A nanobody against a bacterial anti-sigma factor antagonist

Our target was a bacterial anti-sigma factor antagonist. The site lay mostly on its helices, where a patch of hydrophobic side chains adjoined a group of positively charged lysines.

This was the target's sequence: MELRTTLNDTEMTIALSGELNTLTSPKLAAEIAAHIERINSLIMDFKECDYVSSAGIRVLLSTFKTLKKKQGNMQLINIGENFKEVLDATGLDAVFGLI

And this was the starting nanobody: QVQLVESGGGLVQAGGSLRLSCAASGLTSSIKITAWFRRAPGKEREFVAAITVSDGRTYYADSVKGRFTISRDHAKNTVSLQMNSLRPEDTAVYYCAADDDFPLGGYHSELWYDYWGQGTRVTVSA

A model of the two together, with the target as the first chain:
């Protein structure tokens, strides 16, 4: 799994390439943790990442809750068909503002 | 941190009643929502009911509406699930779950909740 991080002031964008699974989720968590105190907004780009496991979703949810507590926001963009099905099946599409 | 311990499970005949309790300890003042989930043999864990701390709003799965009642005892830091008119398909391990954040539409998702009990078994015989 590859991460591309772009910072513009307090907005961070992370583009994922590959799979977000049990083995790769710690890499994403570490990248977010390195910047989380200095940002208000996180954009997660899934254009090249259509597989997201429950471990990956838990990293996304933990990040969502952290940003919400400091009145920031988190946005998921370019969500593929497989990941969208997982979010729907777990009842989390409304949490991330997808419906 | 928060620790949750379920109690009240057991064997009951169809049509009977049981009352489950979830005792919370630790930093319980941070809890915003408590829920019950269940896992039947060979099935995935499913939402049963939830209650919010601030205003006591309750949520139920369609399969238990009218039969189960979730309630909260502020003084004892406990949440209870009164289960009436029990059916064999209610047989499951029942889990208490809680979170220190208020969900916006995600209260029925097990992935939302950070704190979990060990579960208590309920068996409903025909």
């Amino acid at each position: 799994m590859e991460l591309r991080t772009t910072l513009n002031d307090t907005e961070m964008t992370i583009a994922l390439s590959g799979e977000l699974n049990t083995l790769t989720s710690p890499k994403l968590a570490a990248e977010i943790a390195a910047h989380i105190e200095r940002i208000n907004s996180l954009i997660m780009d899934f254009k090249e990442c259509d597989y997201v496991s429950s471990a990956g979703i838990r990293v996304l949810l933990s990040t969502f809750k952290t940003l919400k507590k400091k009145q920031g926001n988190m946005q998921l963009i370019n969500i593929g068909e497989n990941f969208k099905e997982v979010l729907d099946a777990t009842g989390l599409d409304a949490v991330f503002g997808l419906i | 941190q928060v620790q949750l311990v379920e109690s009240g499970g057991g064997l009951v005949q169809a049509g009977g009643s049981l009352r489950l309790s979830c005792a919370a300890s630790g930093l319980t003042s941070s809890i915003k929502i408590t829920a019950w989930f269940r896992r039947a043999p060979g099935k995935e864990r499913e939402f049963v009911a939830a209650i919010t701390v601030s205003d006591g709003r309750t949520y139920y799965a369609d399969s238990v509406k009218g039969r189960f009642t979730i309630s909260r005892d502020h003084a004892k830091n406990t949440v209870s699930l009164q289960m009436n008119s029990l059916r064999p398909e209610d047989t499951a391990v029942y889990y208490c779950a809680a979170d220190d954040d208020f969900p916006l539409g995600g209260y029925h998702s097990e992935l939302w909740y950070d704190y979990w009990g060990q579960g208590t078994r309920v068996t409903v015989s025909a």

Residues are numbered sequentially along each chain, without an antibody numbering scheme. Every structure was predicted, and every outcome came from a computed assessment of the interface, with nothing measured.

At the start, the nanobody met the target through its third hypervariable loop, CDR3. Its Asp99 and Asp114 formed salt bridges with target Lys65, its Asp100 with Lys69, and its Asp101 with Lys68. The loop's Leu111 and Trp112 lay on the hydrophobic patch, with Phe102, His108 and Ser109 making further contacts. Each candidate was built from the best design so far and compared with it. I will call that design the reference.

The first candidate changed the nanobody's aspartate 100 to arginine, and it ranked worse. Asp100 had paired with target Lys69, whereas the arginine variant could not be placed on the target with confidence. The likely trouble was that a positive side chain now faced a positive lysine.

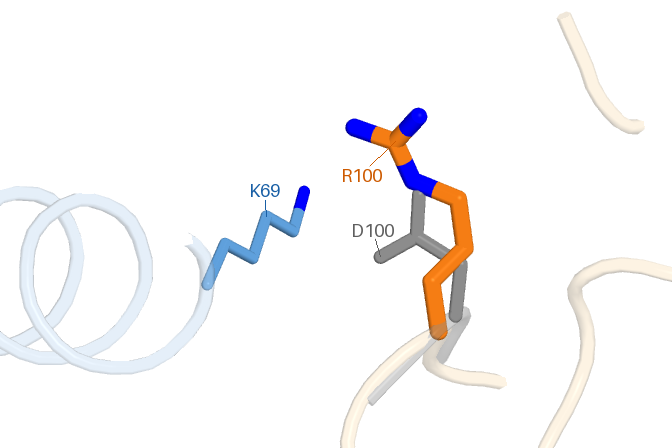
Aspartate 100 to arginine beside target Lys69, with the old side chain in gray, the new one in orange and the target in blue. These views use one predicted model apiece and draw its polar contacts as dashes; the text follows the consensus of the predictions, so the two can differ.

Changing aspartate 114 to lysine was predicted to be deleterious. The aspartate had shared target Lys65 with the binder's Asp99. No reliable structure emerged for this candidate, but reversing the charge would be expected to turn an attraction into a repulsion.

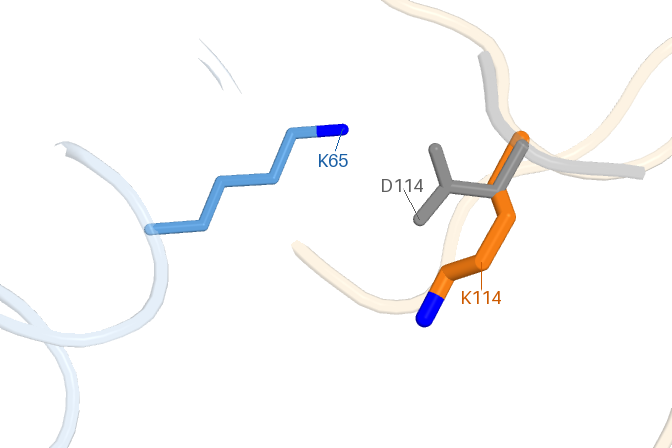
Aspartate 114 to lysine, shown with target Lys65.

Next came aspartate 99 to tryptophan, which ranked far worse. This removed the other acidic partner of target Lys65 and put a large, uncharged ring in its place. The resulting complex was uncertain, so the lost salt bridge, the added bulk or both could have been responsible.

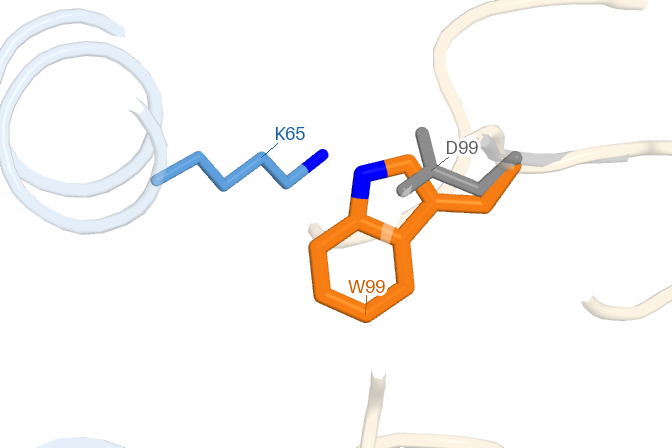
Aspartate 99 to tryptophan near target Lys65, with the variant laid onto the earlier design's pose.

Turning tryptophan 112 to asparagine gave a much poorer predicted binder. Trp112 had rested against target Leu61, Phe64, Lys65 and Val95, and made a backbone hydrogen bond to Lys65. The candidate found no convincing position on the target. Presumably a small, polar amide could not cover the greasy surface that the indole ring had covered.

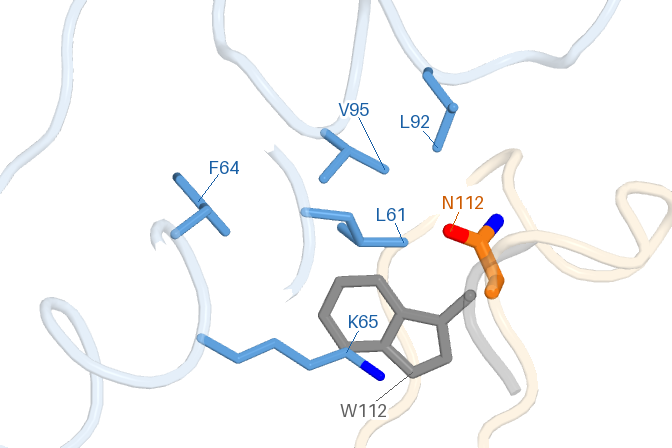
Tryptophan 112 to asparagine among target Leu61, Phe64, Lys65, Leu92 and Val95.

With the starting design still the reference, a candidate combined isoleucine 33 to leucine with leucine 111 to tryptophan, and it ranked better. Position 33, in CDR1, had no consistent contact with the target in either form. Leu111 had lain against target Ile57, Arg58, Thr90 and Leu92, and the tryptophan kept these neighbors while also reaching Ser54. Nearby, the binder's Ser109 shifted its packing from target Leu92 to Gly91, and its His108 lost contact with Gly91.

Wider coverage by the larger ring was a plausible explanation, although neither substitution was tested alone. Both were carried forward in the new reference.

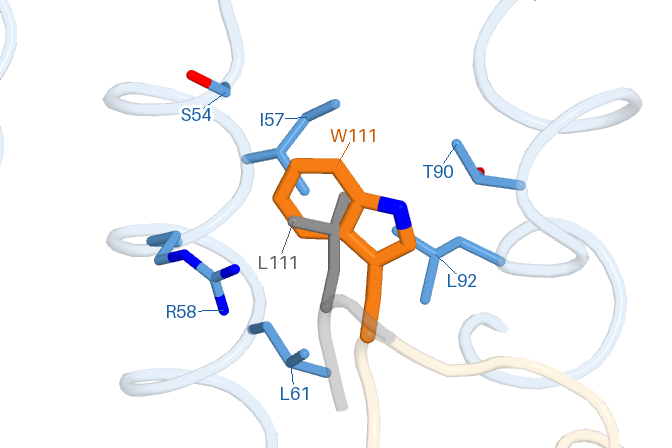
Leucine 111 to tryptophan, with target Ser54, Ile57, Arg58, Leu61, Thr90 and Leu92.

On that background, glycine 106 to serine was disfavored by the calculation. Gly106 had only grazed target Ala94 and Val95, and the serine variant's placement was unresolved. Glycine fits tight spaces and allows backbone angles that other residues resist, and either property may have mattered here.

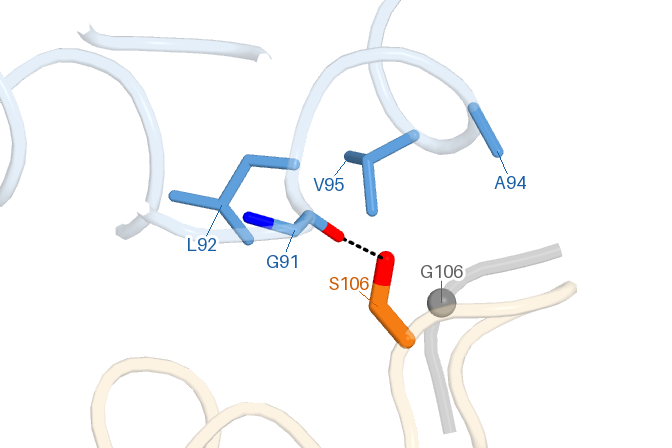
Glycine 106 to serine, near target Gly91, Leu92, Ala94 and Val95.

Aspartate 100 to glutamate, together with aspartate 114 to arginine, was predicted to be severely damaging. The aspartates had bridged to target Lys69 and Lys65 respectively, and no dependable arrangement was found for their replacements. Arginine repeated the charge reversal we saw at position 114, but the longer acid at position 100 could also have contributed.

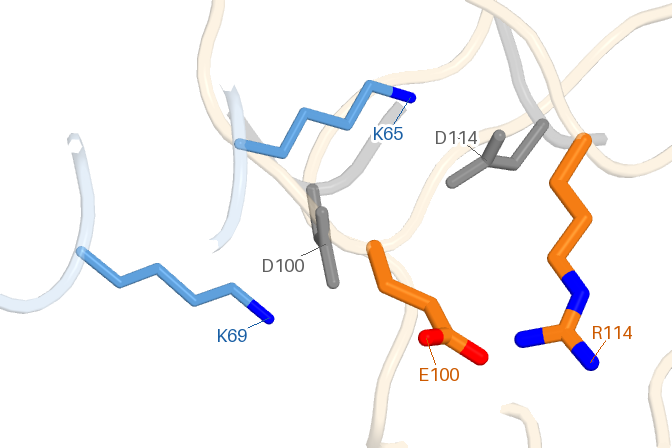
Aspartate 114 to arginine and aspartate 100 to glutamate, with target Lys65 and Lys69.

Another pair, serine 109 to asparagine and tryptophan 112 to glutamate, ranked far worse. In the reference, Ser109 had hydrogen-bonded to the backbone of target Thr90 and touched Gly91, while Trp112 lay against target Phe64, Lys65 and Val95. The new contacts could not be read with confidence. Putting a charge on that largely nonpolar surface was probably costly, though its share could not be separated from that of the serine substitution.

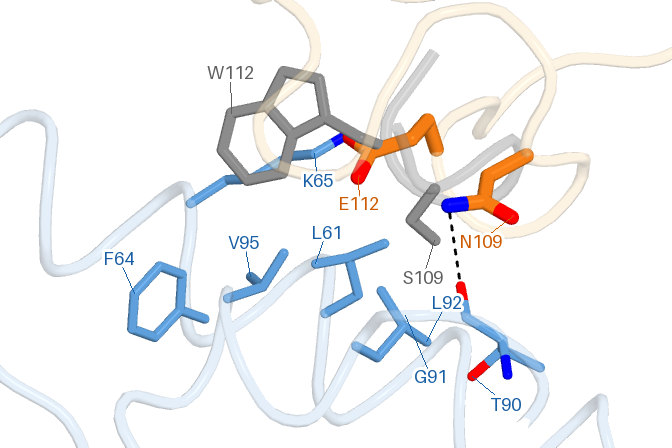
Tryptophan 112 to glutamate and serine 109 to asparagine, with target residues including Phe64, Lys65, Thr90, Gly91 and Val95.

The substitution of aspartate 99 to glutamate produced a poorer predicted binder. Glutamate kept the salt bridge with target Lys65, but the binder's Phe102 lost its backbone hydrogen bond to target Lys68. One reading is that the loop shifted to accommodate the extra methylene group, so preserving the charge was not enough.

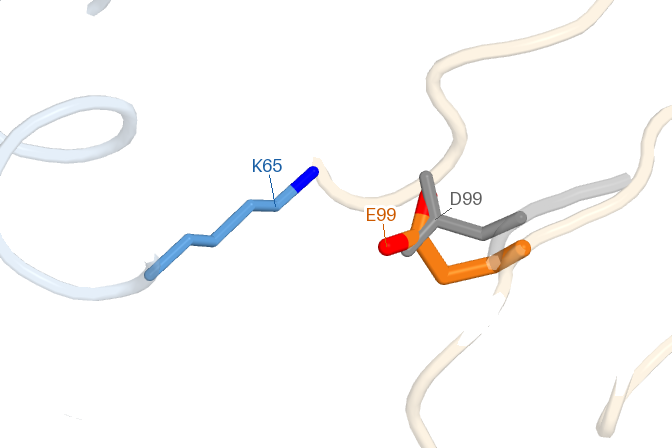
Aspartate 99 to glutamate, beside target Lys65.

A candidate carrying phenylalanine 102 to tryptophan and aspartate 114 to alanine was strongly disfavored by the calculation. Phe102 had supplied that backbone hydrogen bond to target Lys68, and Asp114 a salt bridge to target Lys65. Alanine could not form such a bridge, and the larger ring may have disturbed the loop. With the changes made together and no trustworthy structure, the cause stayed open.

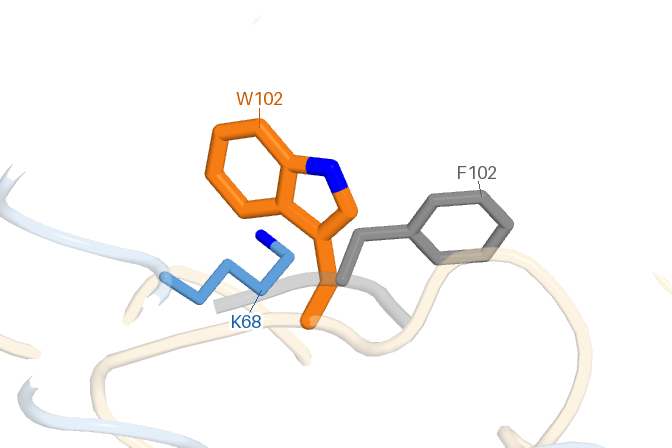
Phenylalanine 102 to tryptophan, shown with target Lys68.

Then came leucine 104 to glycine, which was predicted to be beneficial. Neither residue made a persistent contact with the target, so the contacts did not explain the gain. Glycine may have let CDR3 bend more comfortably, but that is conjecture. The reference now carried Gly104 along with Leu33 and Trp111.

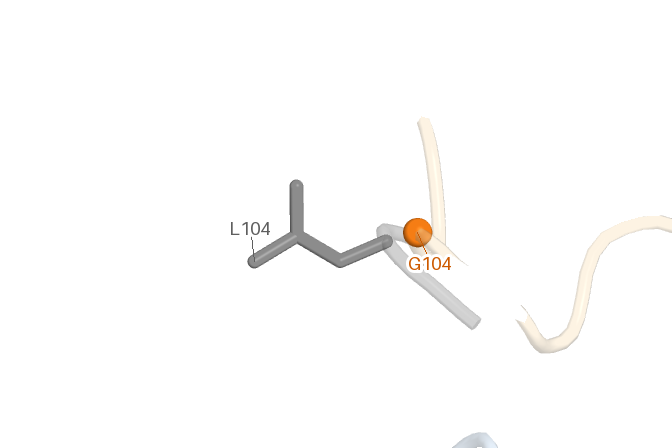
Leucine 104 to glycine, with no target residue close enough to be drawn.

Changing aspartate 101 to phenylalanine ranked far worse. The aspartate had both leaned on target Lys68 and formed a salt bridge with it. The phenyl ring touched Lys65, Lys68 and Lys69, but had no charge to pair with them. Elsewhere, the binder's Phe102 lost its hydrogen bond to target Lys68, its Ser109 left Gly91, and its Trp111 left Ile57. Broader local contact apparently could not make up for the missing salt bridge and a looser fit along the loop.

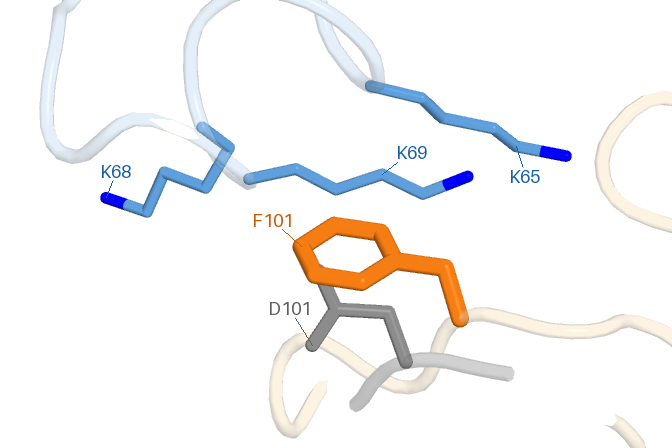
Aspartate 101 to phenylalanine, with target Lys65, Lys68 and Lys69.

Aspartate 101 to glutamate was then paired with glycine 106 to leucine, and the result was a much poorer predicted binder. Asp101 had engaged target Lys68, and Gly106 had brushed target Ala94 and Val95. This candidate settled into no clear binding geometry. Its charge was unchanged, which pointed to the longer acid, the bulk at position 106, or both.

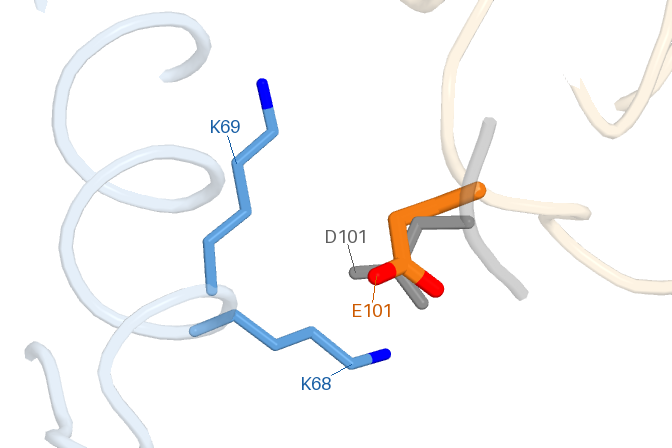
Aspartate 101 to glutamate, near target Lys68 and Lys69.

Tryptophan 112 to leucine was predicted to be highly deleterious. The indole had spanned target Leu61, Phe64, Lys65 and Val95, and with leucine the complex was no longer well defined. Because leucine is also hydrophobic, this suggested that the position depended on the size and flat shape of the ring as well as its nonpolar character.

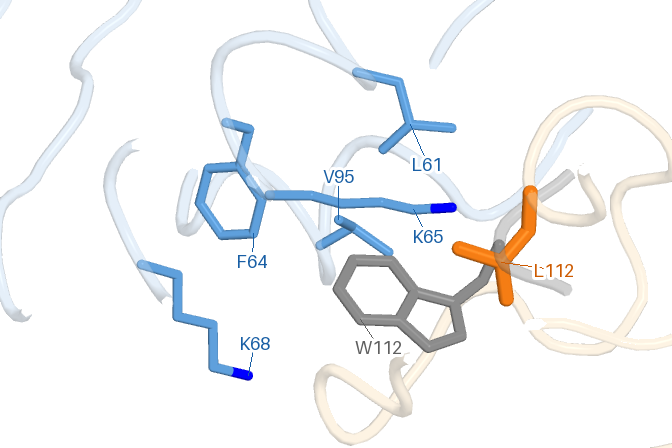
Tryptophan 112 to leucine, among target Leu61, Phe64, Lys65, Lys68 and Val95.

With aspartate 114 to tryptophan, the design ranked worse. The salt bridge to target Lys65 gave way to a glancing contact with the same lysine. As with the earlier lysine substitution at this position, losing the negative charge was the simplest explanation, and the large ring seemed to offer little in return.

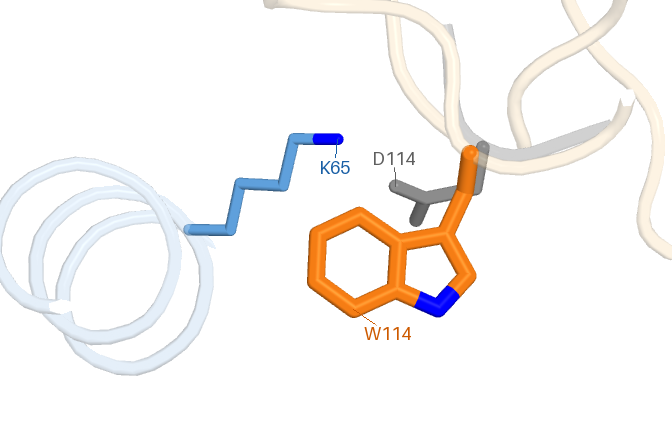
Aspartate 114 to tryptophan, beside target Lys65.

Glycine 106 to valine was heavily disfavored by the calculation. The glycine had sat at the edge of target Ala94 and Val95, and the valine variant could not be positioned reliably. Serine had cost less against its own reference, which fitted the idea of a tight space or turn that a branched side chain would strain further.

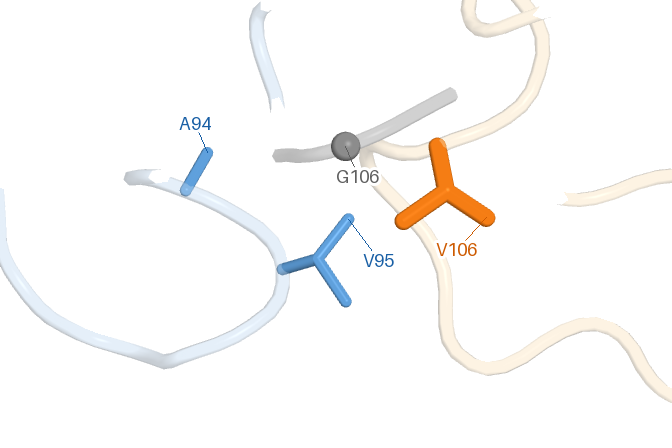
Glycine 106 to valine, with target Ala94 and Val95.

Switching tryptophan 111 to glutamate was predicted to be very damaging. Glutamate still touched target Ser54, Ile57 and Arg58, but it lost the packing against Thr90 and Leu92 and the backbone hydrogen bond to Arg58 that Trp111 made in this reference. The binder's Ser109 also moved from target Gly91 back to Leu92. You might expect an acid to pair with Arg58, yet no salt bridge appeared. This part of the site seemed to reward nonpolar coverage instead.

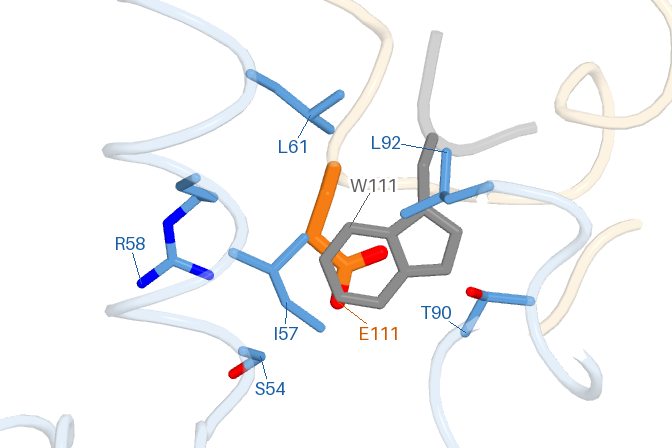
Tryptophan 111 to glutamate, with target Ser54, Ile57, Arg58, Leu61, Thr90 and Leu92.

Tryptophan 112 to asparagine came up again, now on the current reference, and ranked far worse. Without the ring against target Leu61, Phe64, Lys65 and Val95, the nanobody's placement was once more uncertain. The substitutions adopted in between had evidently not made Trp112 dispensable.

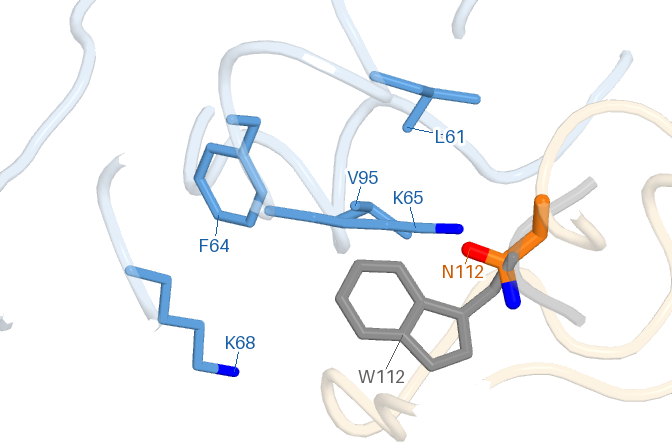
Tryptophan 112 to asparagine, shown with target Leu61, Phe64, Lys65, Lys68 and Val95.

Changing glycine 105 to glutamate was predicted to be advantageous. Both residues only skimmed target Ala94, and no new salt bridge appeared, so the contacts left the result unexplained. Extra negative charge may have suited a lysine-rich site from a distance, or the loop's preferred shape may have changed. Glu105 was kept.

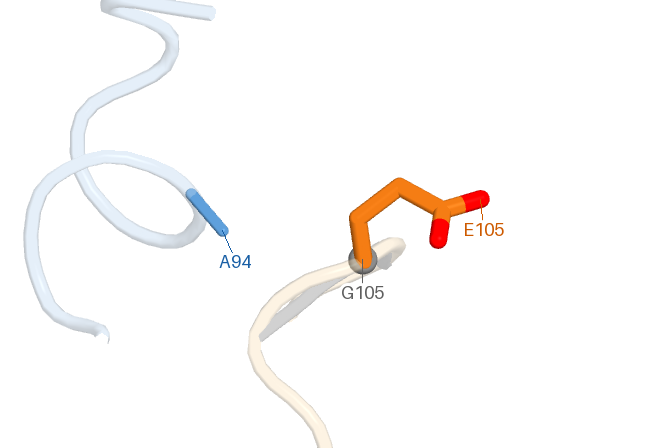
Glycine 105 to glutamate, near target Ala94.

That candidate was the best of the series. It carried isoleucine 33 to leucine, leucine 104 to glycine, glycine 105 to glutamate and leucine 111 to tryptophan. It ranked far better than the start, and its predicted interface was moderately confident.

This was its sequence: QVQLVESGGGLVQAGGSLRLSCAASGLTSSIKLTAWFRRAPGKEREFVAAITVSDGRTYYADSVKGRFTISRDHAKNTVSLQMNSLRPEDTAVYYCAADDDFPGEGYHSEWWYDYWGQGTRVTVSA

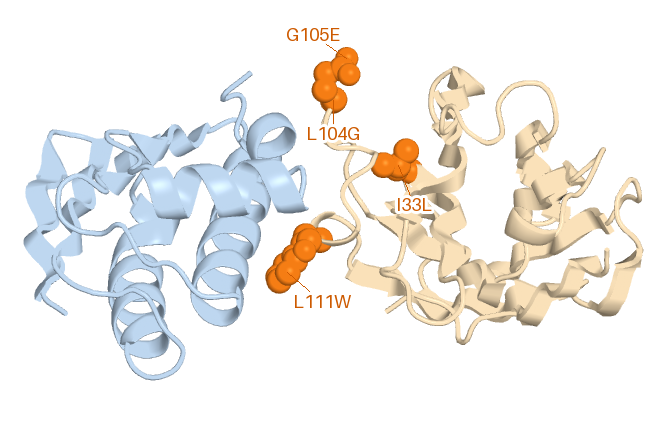
The whole final complex, with the target in pale blue, the binder in pale orange and the side chains that differ from the start as orange spheres.

So what did this target want from a binder? The predictions favored large aromatic side chains on its hydrophobic patch. The binder's Trp112 covered target Leu61, Phe64, Lys65 and Val95, and neither leucine nor asparagine could stand in for it. Its Trp111 covered target Ser54, Ile57, Arg58, Thr90 and Leu92, where glutamate was strongly disfavored. Beside them, the binder's Ser109 hydrogen-bonded to the target's backbone, though it was never varied alone.

Facing the lysines, the predictions favored aspartates: binder positions 99 and 114 for target Lys65, 100 for Lys69, and 101 for Lys68. Charge reversals and aromatic replacements ranked worse wherever they were tried among these acids, and at position 99 even glutamate appeared too long. In the middle of the loop, the predictions favored glycine at 104 and glutamate at 105, for reasons the contacts did not reveal, and they argued against adding a side chain at 106.